Notebook: a minibinder against a bacterial DUF4442 domain-containing protein

Target, DUF4442 domain-containing protein (possibly one domain of a longer chain): MKQVLWKKTLLLWFFAWRKIPVIFFIHPRVLELNANRCEILIPFRNRVKNHVRSMYFGALAVGADLAGGLIAMEAIARSRKKVNLLFKDIQGDFLRRVEGDAVFSCEDGPLIQEMLAETLANGQRVNNPVTILVKTPKISGDDIVARFVLTLSLKTINGKKSNRLERL
Starting binder, 83 residues: DEIYEVDSDKVLIFYDKKKDEYVIMAVVVDKDDDPLGLIIIPAKGKKQYKKALKKYKKFLNKYIKKYKDDPELVKNIKELLKV

A model of the two together, with the target as the first chain:
Amino acid sequence: MKQVLWKKTLLLWFFAWRKIPVIFFIHPRVLELNANRCEILIPFRNRVKNHVRSMYFGALAVGADLAGGLIAMEAIARSRKKVNLLFKDIQGDFLRRVEGDAVFSCEDGPLIQEMLAETLANGQRVNNPVTILVKTPKISGDDIVARFVLTLSLKTINGKKSNRLERL
Amino acid sequence: DEIYEVDSDKVLIFYDKKKDEYVIMAVVVDKDDDPLGLIIIPAKGKKQYKKALKKYKKFLNKYIKKYKDDPELVKNIKELLKV
Repeated sequence: MKQVLWKKTLLLWFFAWRKIPVIFFIHPRVLELNANRCEILIPFRNRVKNHVRSMYFGALAVGADLAGGLIAMEAIARSRKKVNLLFKDIQGDFLRRVEGDAVFSCEDGPLIQEMLAETLANGQRVNNPVTILVKTPKISGDDIVARFVLTLSLKTINGKKSNRLERL
Repeated sequence: DEIYEVDSDKVLIFYDKKKDEYVIMAVVVDKDDDPLGLIIIPAKGKKQYKKALKKYKKFLNKYIKKYKDDPELVKNIKELLKV
């Protein structure tokens, strides 16, 4: 299993500690984060277990959200532009119970870069699905135990003084 | 926030210039990169920040004493003292 990127993990934990306490409570670890892909580890601890001692699906959703969302957040940060980021929906397939440390991966960085370029160029909201795969390496190796599809939505805020949440 | 990076990648110091607020955030890990402890110390203003640094080092010395029989771990924790 890859080593933890502690600098990026601490940045995530600080953001979560300040803004999204439920993410901080889960203590997700960043294993990989670059322009193309992201890997997030959620350790299998009591704080993320459900009543049947598998990972709570809410924690799985957080892992999926982070794997796709951190790529987008870094792309937006590198652009030095103000861009609204949200996920409009989430669809998940739970193929096996998650009963160990879970690794969430997203490889849609190139698509996300295209979405960012598009909204910066035309000012329009851009929506596309991103896919997150979940594995439990210590239990089931490379087998996919869950799959999430989230609709990523990006819209530039700086376009023509269009910081108008009212301008839907 | 400004981020004050030090030699170790397991400690960051955040500073909010507008609020004059600091946060020291660090993780102590074992040889397998599993956390042994998490240190978070917020401080409002420079005076409180200097106190926070002293408290941070006190926490780290506590880990050093606890794990004194593991010289490699002690060496790694000592790197966190270089703030």

The site on the target is mostly greasy and aromatic. Helical residues Trp6, Leu10, Leu11, Trp13, Phe14, Trp17 and Phe24 supply the surface, while Lys7, Arg18, Arg29 and Arg45 add positive charge. Gln3, Val4 and His27 lie in nearby loops. The starting binder covers the greasy part with strand residues Leu12, Phe14, Val23, Met25, Val27, Val29, Leu38 and Ile40. Its loops bring Asp1 to the target's Arg18, Glu5 and Asp9 to Lys7, and Lys10, Asp33 and Pro35 to Trp6. Each change in binding below is read from how favorably a structure prediction model rates that variant's interface, so structures and outcomes alike are computed, not measured.

The first mutant carries Leu38 to Met. Leu38 sits in the binder's fourth strand, against the target's Trp13 and Phe24. It is through Leu38 to Met that the binder is modified, and its affinity for the target is predicted to fall. The starting design remains the running best. Met38 still touches Trp13 and Phe24, but Asp33, in a loop, no longer lies against Trp6. Met is about as greasy as Leu but more flexible, which may make it a less settled neighbor for the two rings.

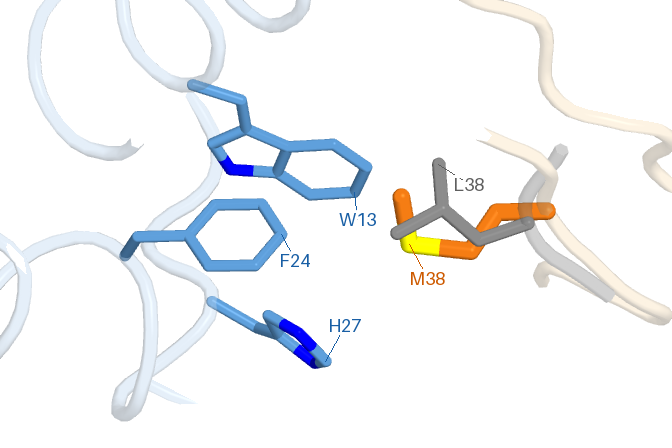
Leu38 to Met in close-up, with the old side chain gray, the new one orange, and the target's Trp13, Phe24 and His27 blue. These views use one predicted model apiece and draw its polar contacts as dashes; the text goes by what most predictions agree on, which may be fewer bonds.

The next mutation is Asp34 to Glu, in the loop before the fourth strand. Asp34 has no steady contact with the target. With Asp34 to Glu installed, the binder is predicted to prove a superior binder, and it becomes the running best. Glu34 forms salt bridges with the target's Arg29 and Arg45. Both acids carry the same charge, so the likely difference is reach: Glu is longer by one carbon.

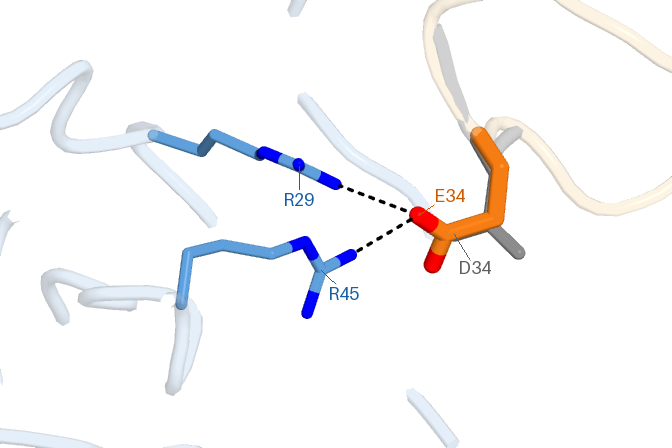
Asp34 to Glu in close-up, with the target's Arg29 and Arg45.

Val27 to Leu follows, in the middle of the third strand, where Val27 rests against Trp6. With Val27 to Leu, the binder is expected to bind more tightly, and the mutation is carried forward. Leu27 touches Trp13 as well as Trp6, and the binder's Ile3 gains Leu11. There are losses too: Val29 comes away from Trp6, and Asp33 gives up its hydrogen bond to the backbone of Val4. The larger greasy side chain probably gains by covering more of the aromatic surface.

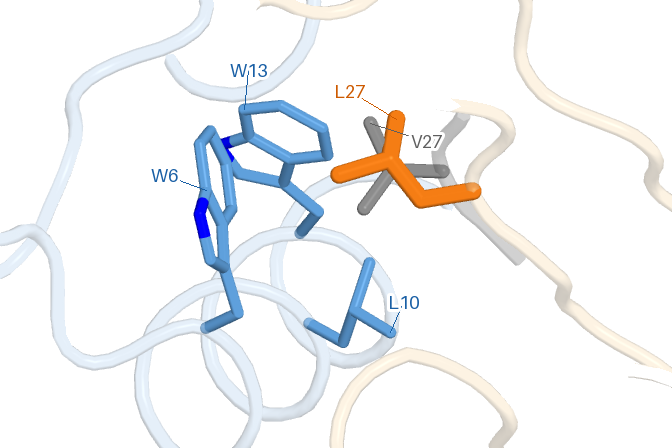
Val27 to Leu in close-up, with the target's Trp6, Leu10 and Trp13.

Asp32 to Asn changes a loop residue that makes no steady contact with the target. The Asp32 to Asn variant was built from the running best. Toward the target, it is predicted to be much the weaker binder, and it is set aside. Asn32 makes no contact either. The losses lie elsewhere: Asp1 drops its salt bridge with Arg18, Ile3 leaves Leu11, and Met25 leaves Trp13. The mutation removes a negative charge from a binder that faces several positive target residues, which may contribute, though the contacts don't show how one loop residue has so wide an effect.

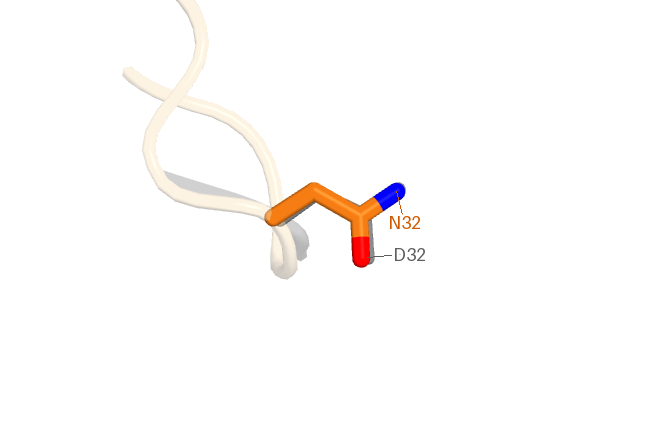
Asp32 to Asn in close-up, with no target residue close enough to be drawn.

Ser8 to Arg falls in the loop near the start of the chain, at another position without a steady target contact. It is through Ser8 to Arg that the binder is modified, and its affinity for the target is predicted to fall steeply. The running best is unchanged. Arg8 finds no partner, and the whole binder shifts on the target. Tyr4 and Asp7 now meet Lys7, and Glu21 pairs with Arg18, but Asp1 and Asp16 lose their salt bridges with Arg18, and Ile3 leaves Leu11. A new positive charge is probably unwelcome so near the target's own.

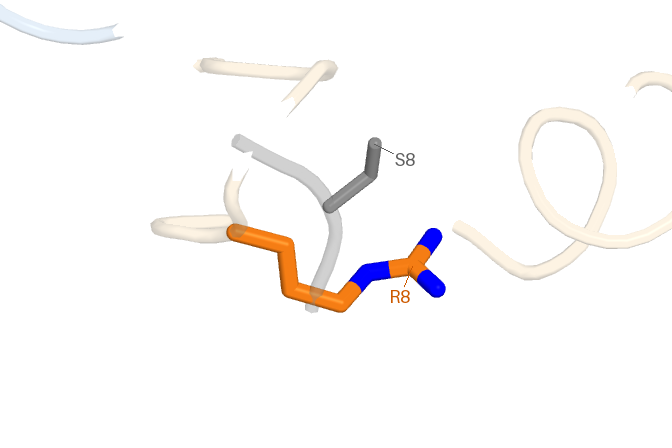
Ser8 to Arg in close-up, with no target residue close enough to be drawn.

One residue earlier in the same loop comes Asp7 to Asn. Asp7 has no steady contact in the running best. With Asp7 to Asn installed, the binder is predicted to prove an inferior binder, and it is not kept. Asn7 touches nothing on the target, and no other contact changes, so the contacts leave this result unexplained.

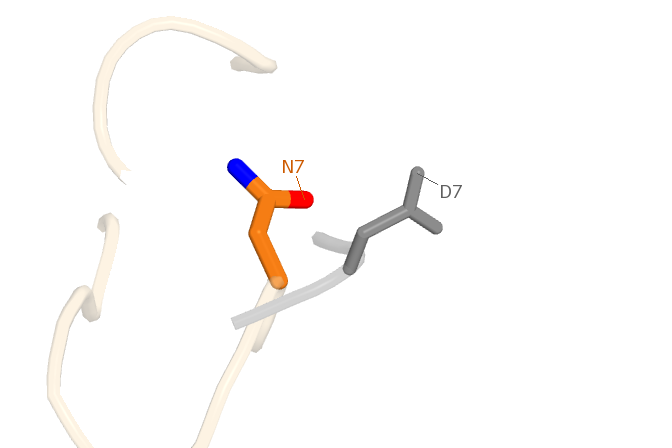
Asp7 to Asn in close-up, the old binder laid onto the new pose, with no target residue close enough to be drawn.

Lys10 to Gln is made in the loop leading to the second strand, where Lys10 lies along Trp6. With Lys10 to Gln, the binder is expected to bind far less tightly, and the running best stands. The model does not settle on a placement for this variant, so its new contacts cannot be read. Gln is shorter than Lys and uncharged, and perhaps covers the Trp6 ring less well.

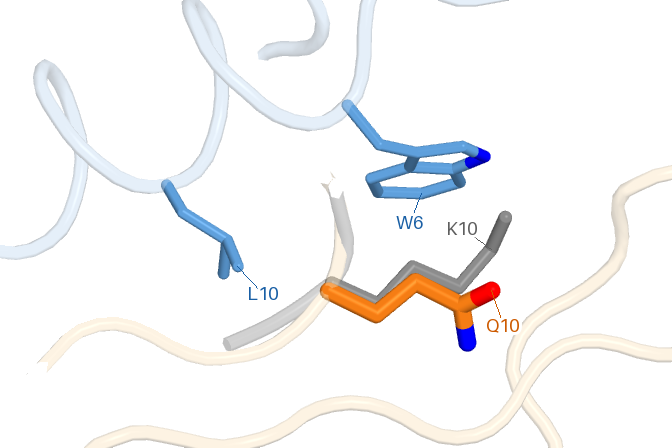
Lys10 to Gln in close-up, with the target's Trp6 and Leu10.

Now three mutations come together: Lys10 to Gln again, Leu27 to Val, and Glu34 to Asp. In the running best, Lys10 lies on Trp6, Leu27 on Trp6 and Trp13, and Glu34 bridges Arg29 and Arg45. The Lys10 to Gln, Leu27 to Val, Glu34 to Asp variant was built from the running best. Toward the target, it is predicted to be much the weaker binder, and it is dropped. Gln10 makes only marginal contact with Trp6 and Leu10, Val27 meets Trp6 and Leu10, and Asp34 reaches neither arginine. Val29 returns to Trp6 and Asp33 to the backbone of Val4, but Asp33 no longer rests on Trp6 and Ile3 loses Leu11. The shares can't be separated here, though Lys10 to Gln was also costly alone.

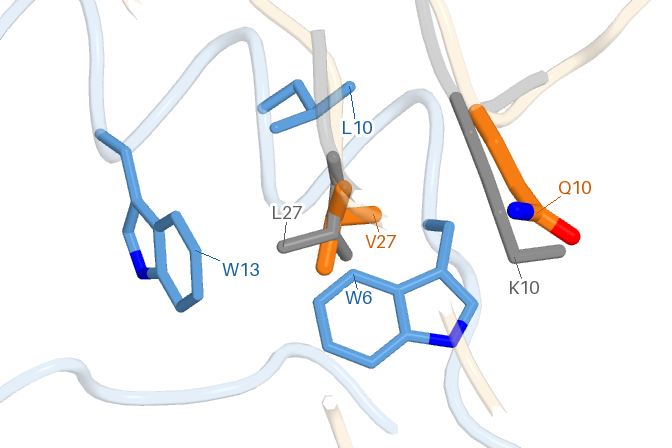
Leu27 to Val and Lys10 to Gln in close-up, with the target's Trp6, Leu10 and Trp13.

Another triple mutant combines Asp7 to Asn, Leu27 to Val and Leu38 to His. Asp7 is without a steady contact, Leu27 covers Trp6 and Trp13, and Leu38 covers Trp13 and Phe24. It is through these three mutations that the binder is modified, and its affinity for the target is predicted to rise. All three enter the running best. Asn7 still touches nothing, Val27 meets Trp6 and Leu10, and His38 keeps Trp13 but not Phe24. Elsewhere Asp9 gains a contact with Lys7, Val29 one with Trp6, and Asp33 its hydrogen bond to the Val4 backbone, while Ile3 loses Leu11 and Asp16 loses Arg18. His38 may suit Trp13 as one aromatic ring beside another, but no single mutation can be credited.

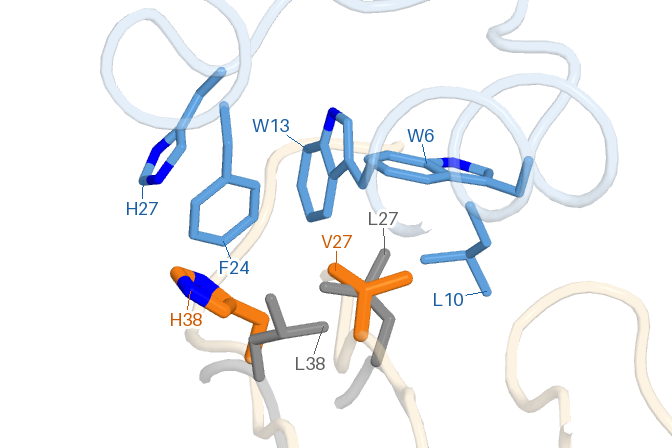
Leu38 to His and Leu27 to Val in close-up, with the target's Trp6, Leu10, Trp13, Phe24 and His27.

Ile40 to Leu is a small change of shape in the fourth strand, where Ile40 sits against Trp17 and Phe24. With Ile40 to Leu installed, the binder is predicted to prove an inferior binder, and the running best holds. Leu40 touches the same two residues, but Val27 loses Leu10. The two side chains are equal in size and greasiness, so the different branching is the likely cause.

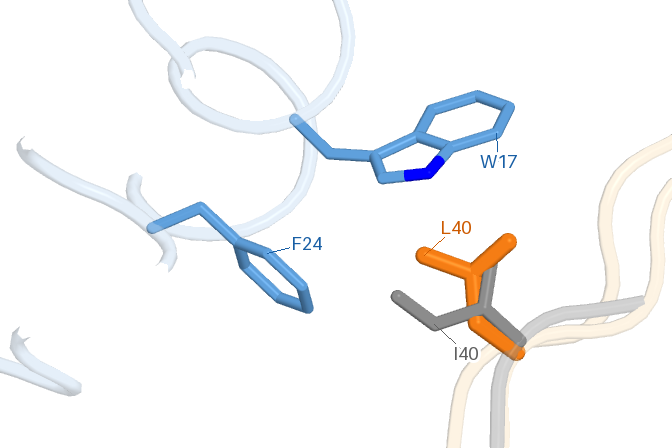
Ile40 to Leu in close-up, with the target's Trp17 and Phe24.

Asp9 to Arg reverses a charge in the loop beside Lys7. Asp9 lies against that lysine and shares a backbone-to-backbone hydrogen bond with it. With Asp9 to Arg, the binder is expected to bind less tightly, and the mutation is discarded. The backbone hydrogen bond survives, but the side chain no longer rests on Lys7. Two positive charges repel, which probably explains the loss.

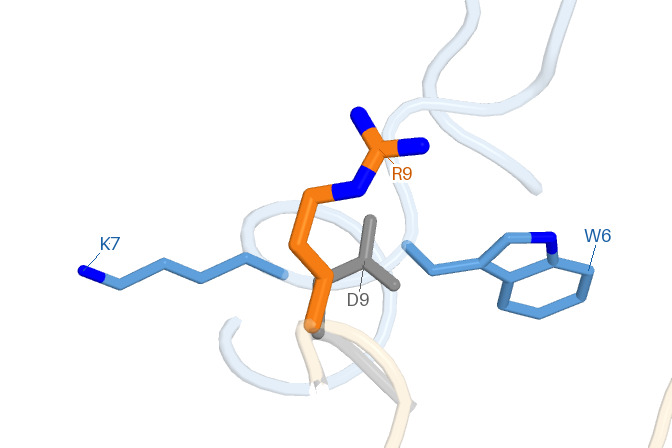
Asp9 to Arg in close-up, with the target's Trp6 and Lys7.

The next mutant joins Asp33 to Thr, Glu34 to Ala and Ile40 to Val. Asp33 hydrogen-bonds to Trp6 and to the backbone of Val4, Glu34 bridges Arg29 and Arg45, and Ile40 covers Trp17 and Phe24. The Asp33 to Thr, Glu34 to Ala, Ile40 to Val variant was built from the running best. Toward the target, it is predicted to be the weaker binder, and it goes no further. Thr33 touches Gln3 and hydrogen-bonds to Arg29 through its own backbone, Ala34 touches nothing, and Val40 keeps both aromatic neighbors. His38 also gains His27. Losing two acids near Arg29 and Arg45 may matter most, but the mutations are not separated.

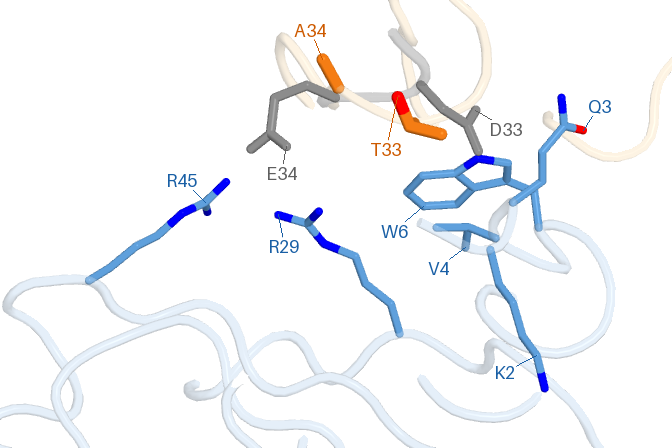
Asp33 to Thr and Glu34 to Ala in close-up, with the target's Lys2, Gln3, Val4, Trp6, Arg29 and Arg45.

Val29 to Tyr puts a large ring in the third strand, where Val29 rests against Trp6. It is through Val29 to Tyr that the binder is modified, and its affinity for the target is predicted to fall sharply. The running best is kept. No dependable placement emerges, so there are no contacts to compare. Tyr is much bulkier than Val and may simply not fit.

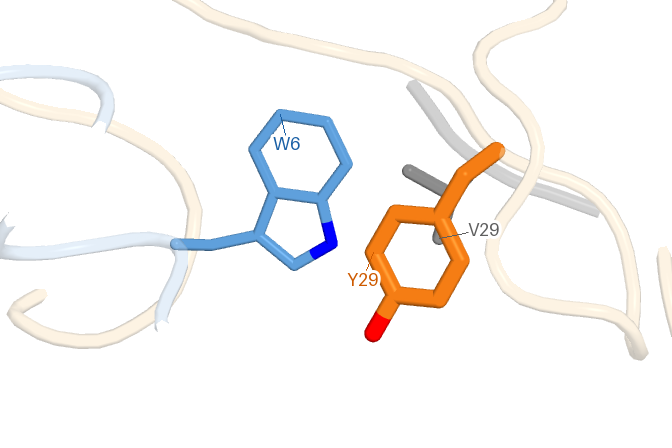
Val29 to Tyr in close-up, with the target's Trp6.

Asp1 to Ser alters the first residue of the chain, whose side chain forms a salt bridge with Arg18. With Asp1 to Ser installed, the binder is predicted to prove an equivalent binder, and the running best stays as it is. Ser1 has no steady contact. The lost salt bridge seems to add little to the predicted binding.

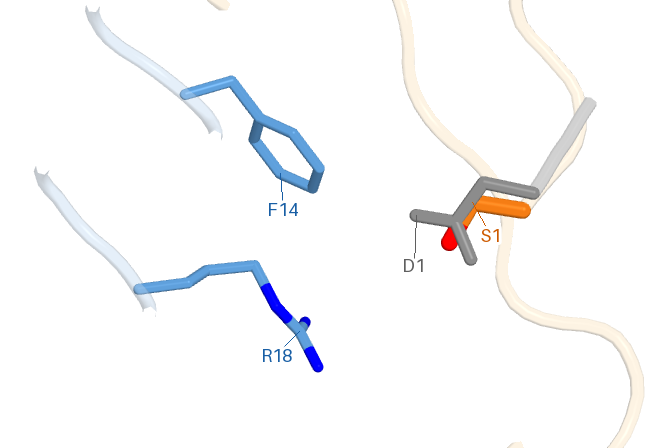
Asp1 to Ser in close-up, with the target's Phe14 and Arg18.

Phe14 to Ser takes a large ring out of the second strand, where the binder's Phe14 lies against the target's Leu11 and Phe14. With Phe14 to Ser, the binder is expected to bind about as tightly, and the mutation is not adopted. Ser14 keeps a contact with the target's Phe14 but not with Leu11. The binder's Leu12 now touches the target's Phe14 too, which may make up for the missing ring.

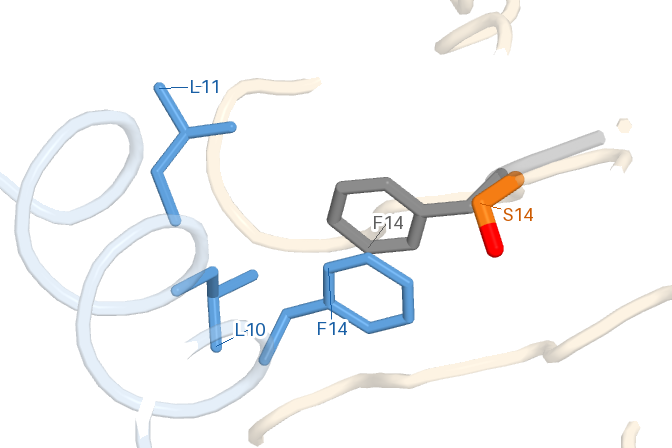
Phe14 to Ser in close-up, with the target's Leu10, Leu11 and Phe14.

Glu34 to Ser tests the loop acid by itself, with Glu34 bridging Arg29 and Arg45 beforehand. The Glu34 to Ser variant was built from the running best. Toward the target, it is predicted to be the weaker binder, and Glu34 stays. Ser34 reaches neither arginine. It is short and uncharged, so the loss of both salt bridges is the likely reason.

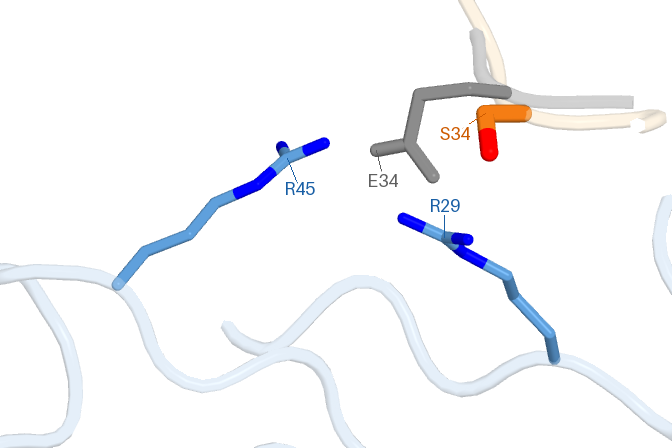
Glu34 to Ser in close-up, with the target's Arg29 and Arg45.

Leu12 to Phe enlarges a side chain in the second strand that sits against Leu10 and Leu11. It is through Leu12 to Phe that the binder is modified, and its affinity for the target is predicted to fall. The running best does not change. Phe12 touches the same two leucines, so the contacts show no loss; the bulkier ring may fit less comfortably.

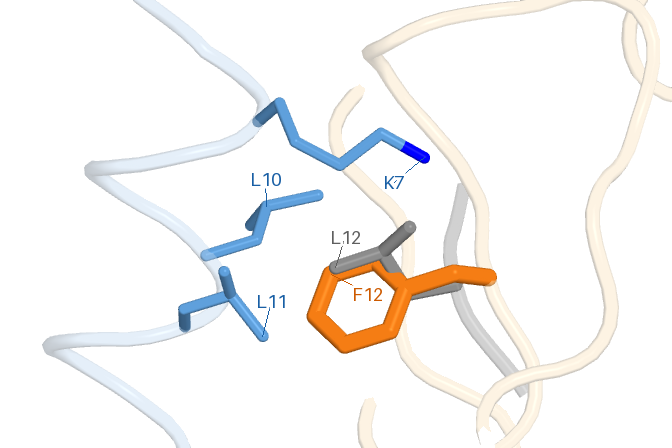
Leu12 to Phe in close-up, with the target's Lys7, Leu10 and Leu11.

Val29 to Glu places a charge where Val29 rests on Trp6. With Val29 to Glu installed, the binder is predicted to prove a far inferior binder, and it is rejected. Glu29 still lies against Trp6 and even hydrogen-bonds to it. Around it, however, Val27 loses Leu10, Asp33 its hydrogen bond to Trp6, and Glu34 its salt bridge with Arg29. A charged side chain is probably costly to bury against this greasy patch.

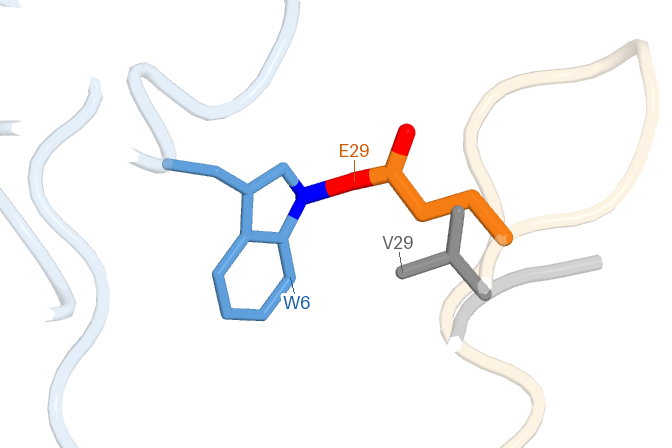
Val29 to Glu in close-up, with the target's Trp6.

The overall best is therefore the variant that took on Asn7, Val27 and His38 together, on top of Glu34. Since Val27 is also the starting residue, it differs from the start at three positions: Asp7 to Asn, Asp34 to Glu and Leu38 to His. It is predicted to bind far better than the starting design.

Final binder: DEIYEVNSDKVLIFYDKKKDEYVIMAVVVDKDDEPLGHIIIPAKGKKQYKKALKKYKKFLNKYIKKYKDDPELVKNIKELLKV

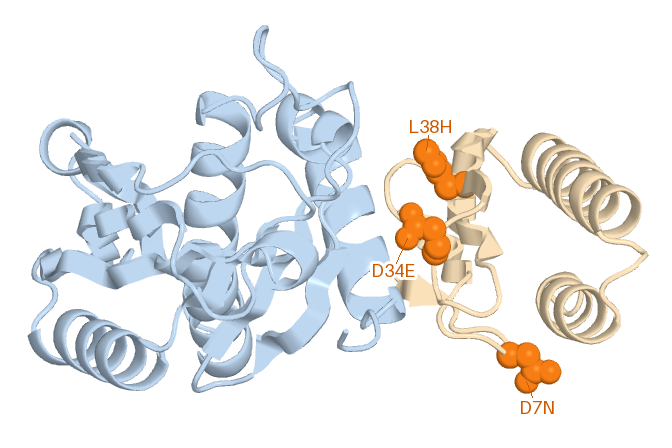
The whole final complex, target pale blue and binder pale orange, with the side chains that differ from the start as orange spheres.

What this target wants, as far as the predictions favor anything, is a greasy, closely fitted strand surface with acids at its edge. At position 29, facing Trp6, they favor a compact Val over Tyr or Glu. Leu is favored over Phe at 12, and Ile over Leu at 40. Position 27 accepts Val or Leu, since each appears in a running best. Position 14 looks tolerant, with Ser predicted to do about as well as Phe. Val23, Met25, Pro35 and Pro42 also touch the greasy surface in the final model, but they were never varied.

At the charged edge, Glu34 is the clearest lesson: it reaches Arg29 and Arg45, and Asp and Ser are both predicted to do worse there. Asp9 is favored over Arg beside Lys7, and Asp32 over Asn even without a contact. Asp33 bonds to Trp6 and Val4, but was replaced only in company. Asp1 appears dispensable despite its salt bridge. Lys10 is worth keeping along Trp6, so a positive charge is not excluded everywhere, but new arginines at 8 and 9 are disfavored. His38 and Asn7 remain less certain: they came in together with Val27, and Asn7 alone was predicted to weaken binding when Leu27 was present. Above all, the predictions advise against bulk or charge at position 29, and against giving up the reach of Glu34.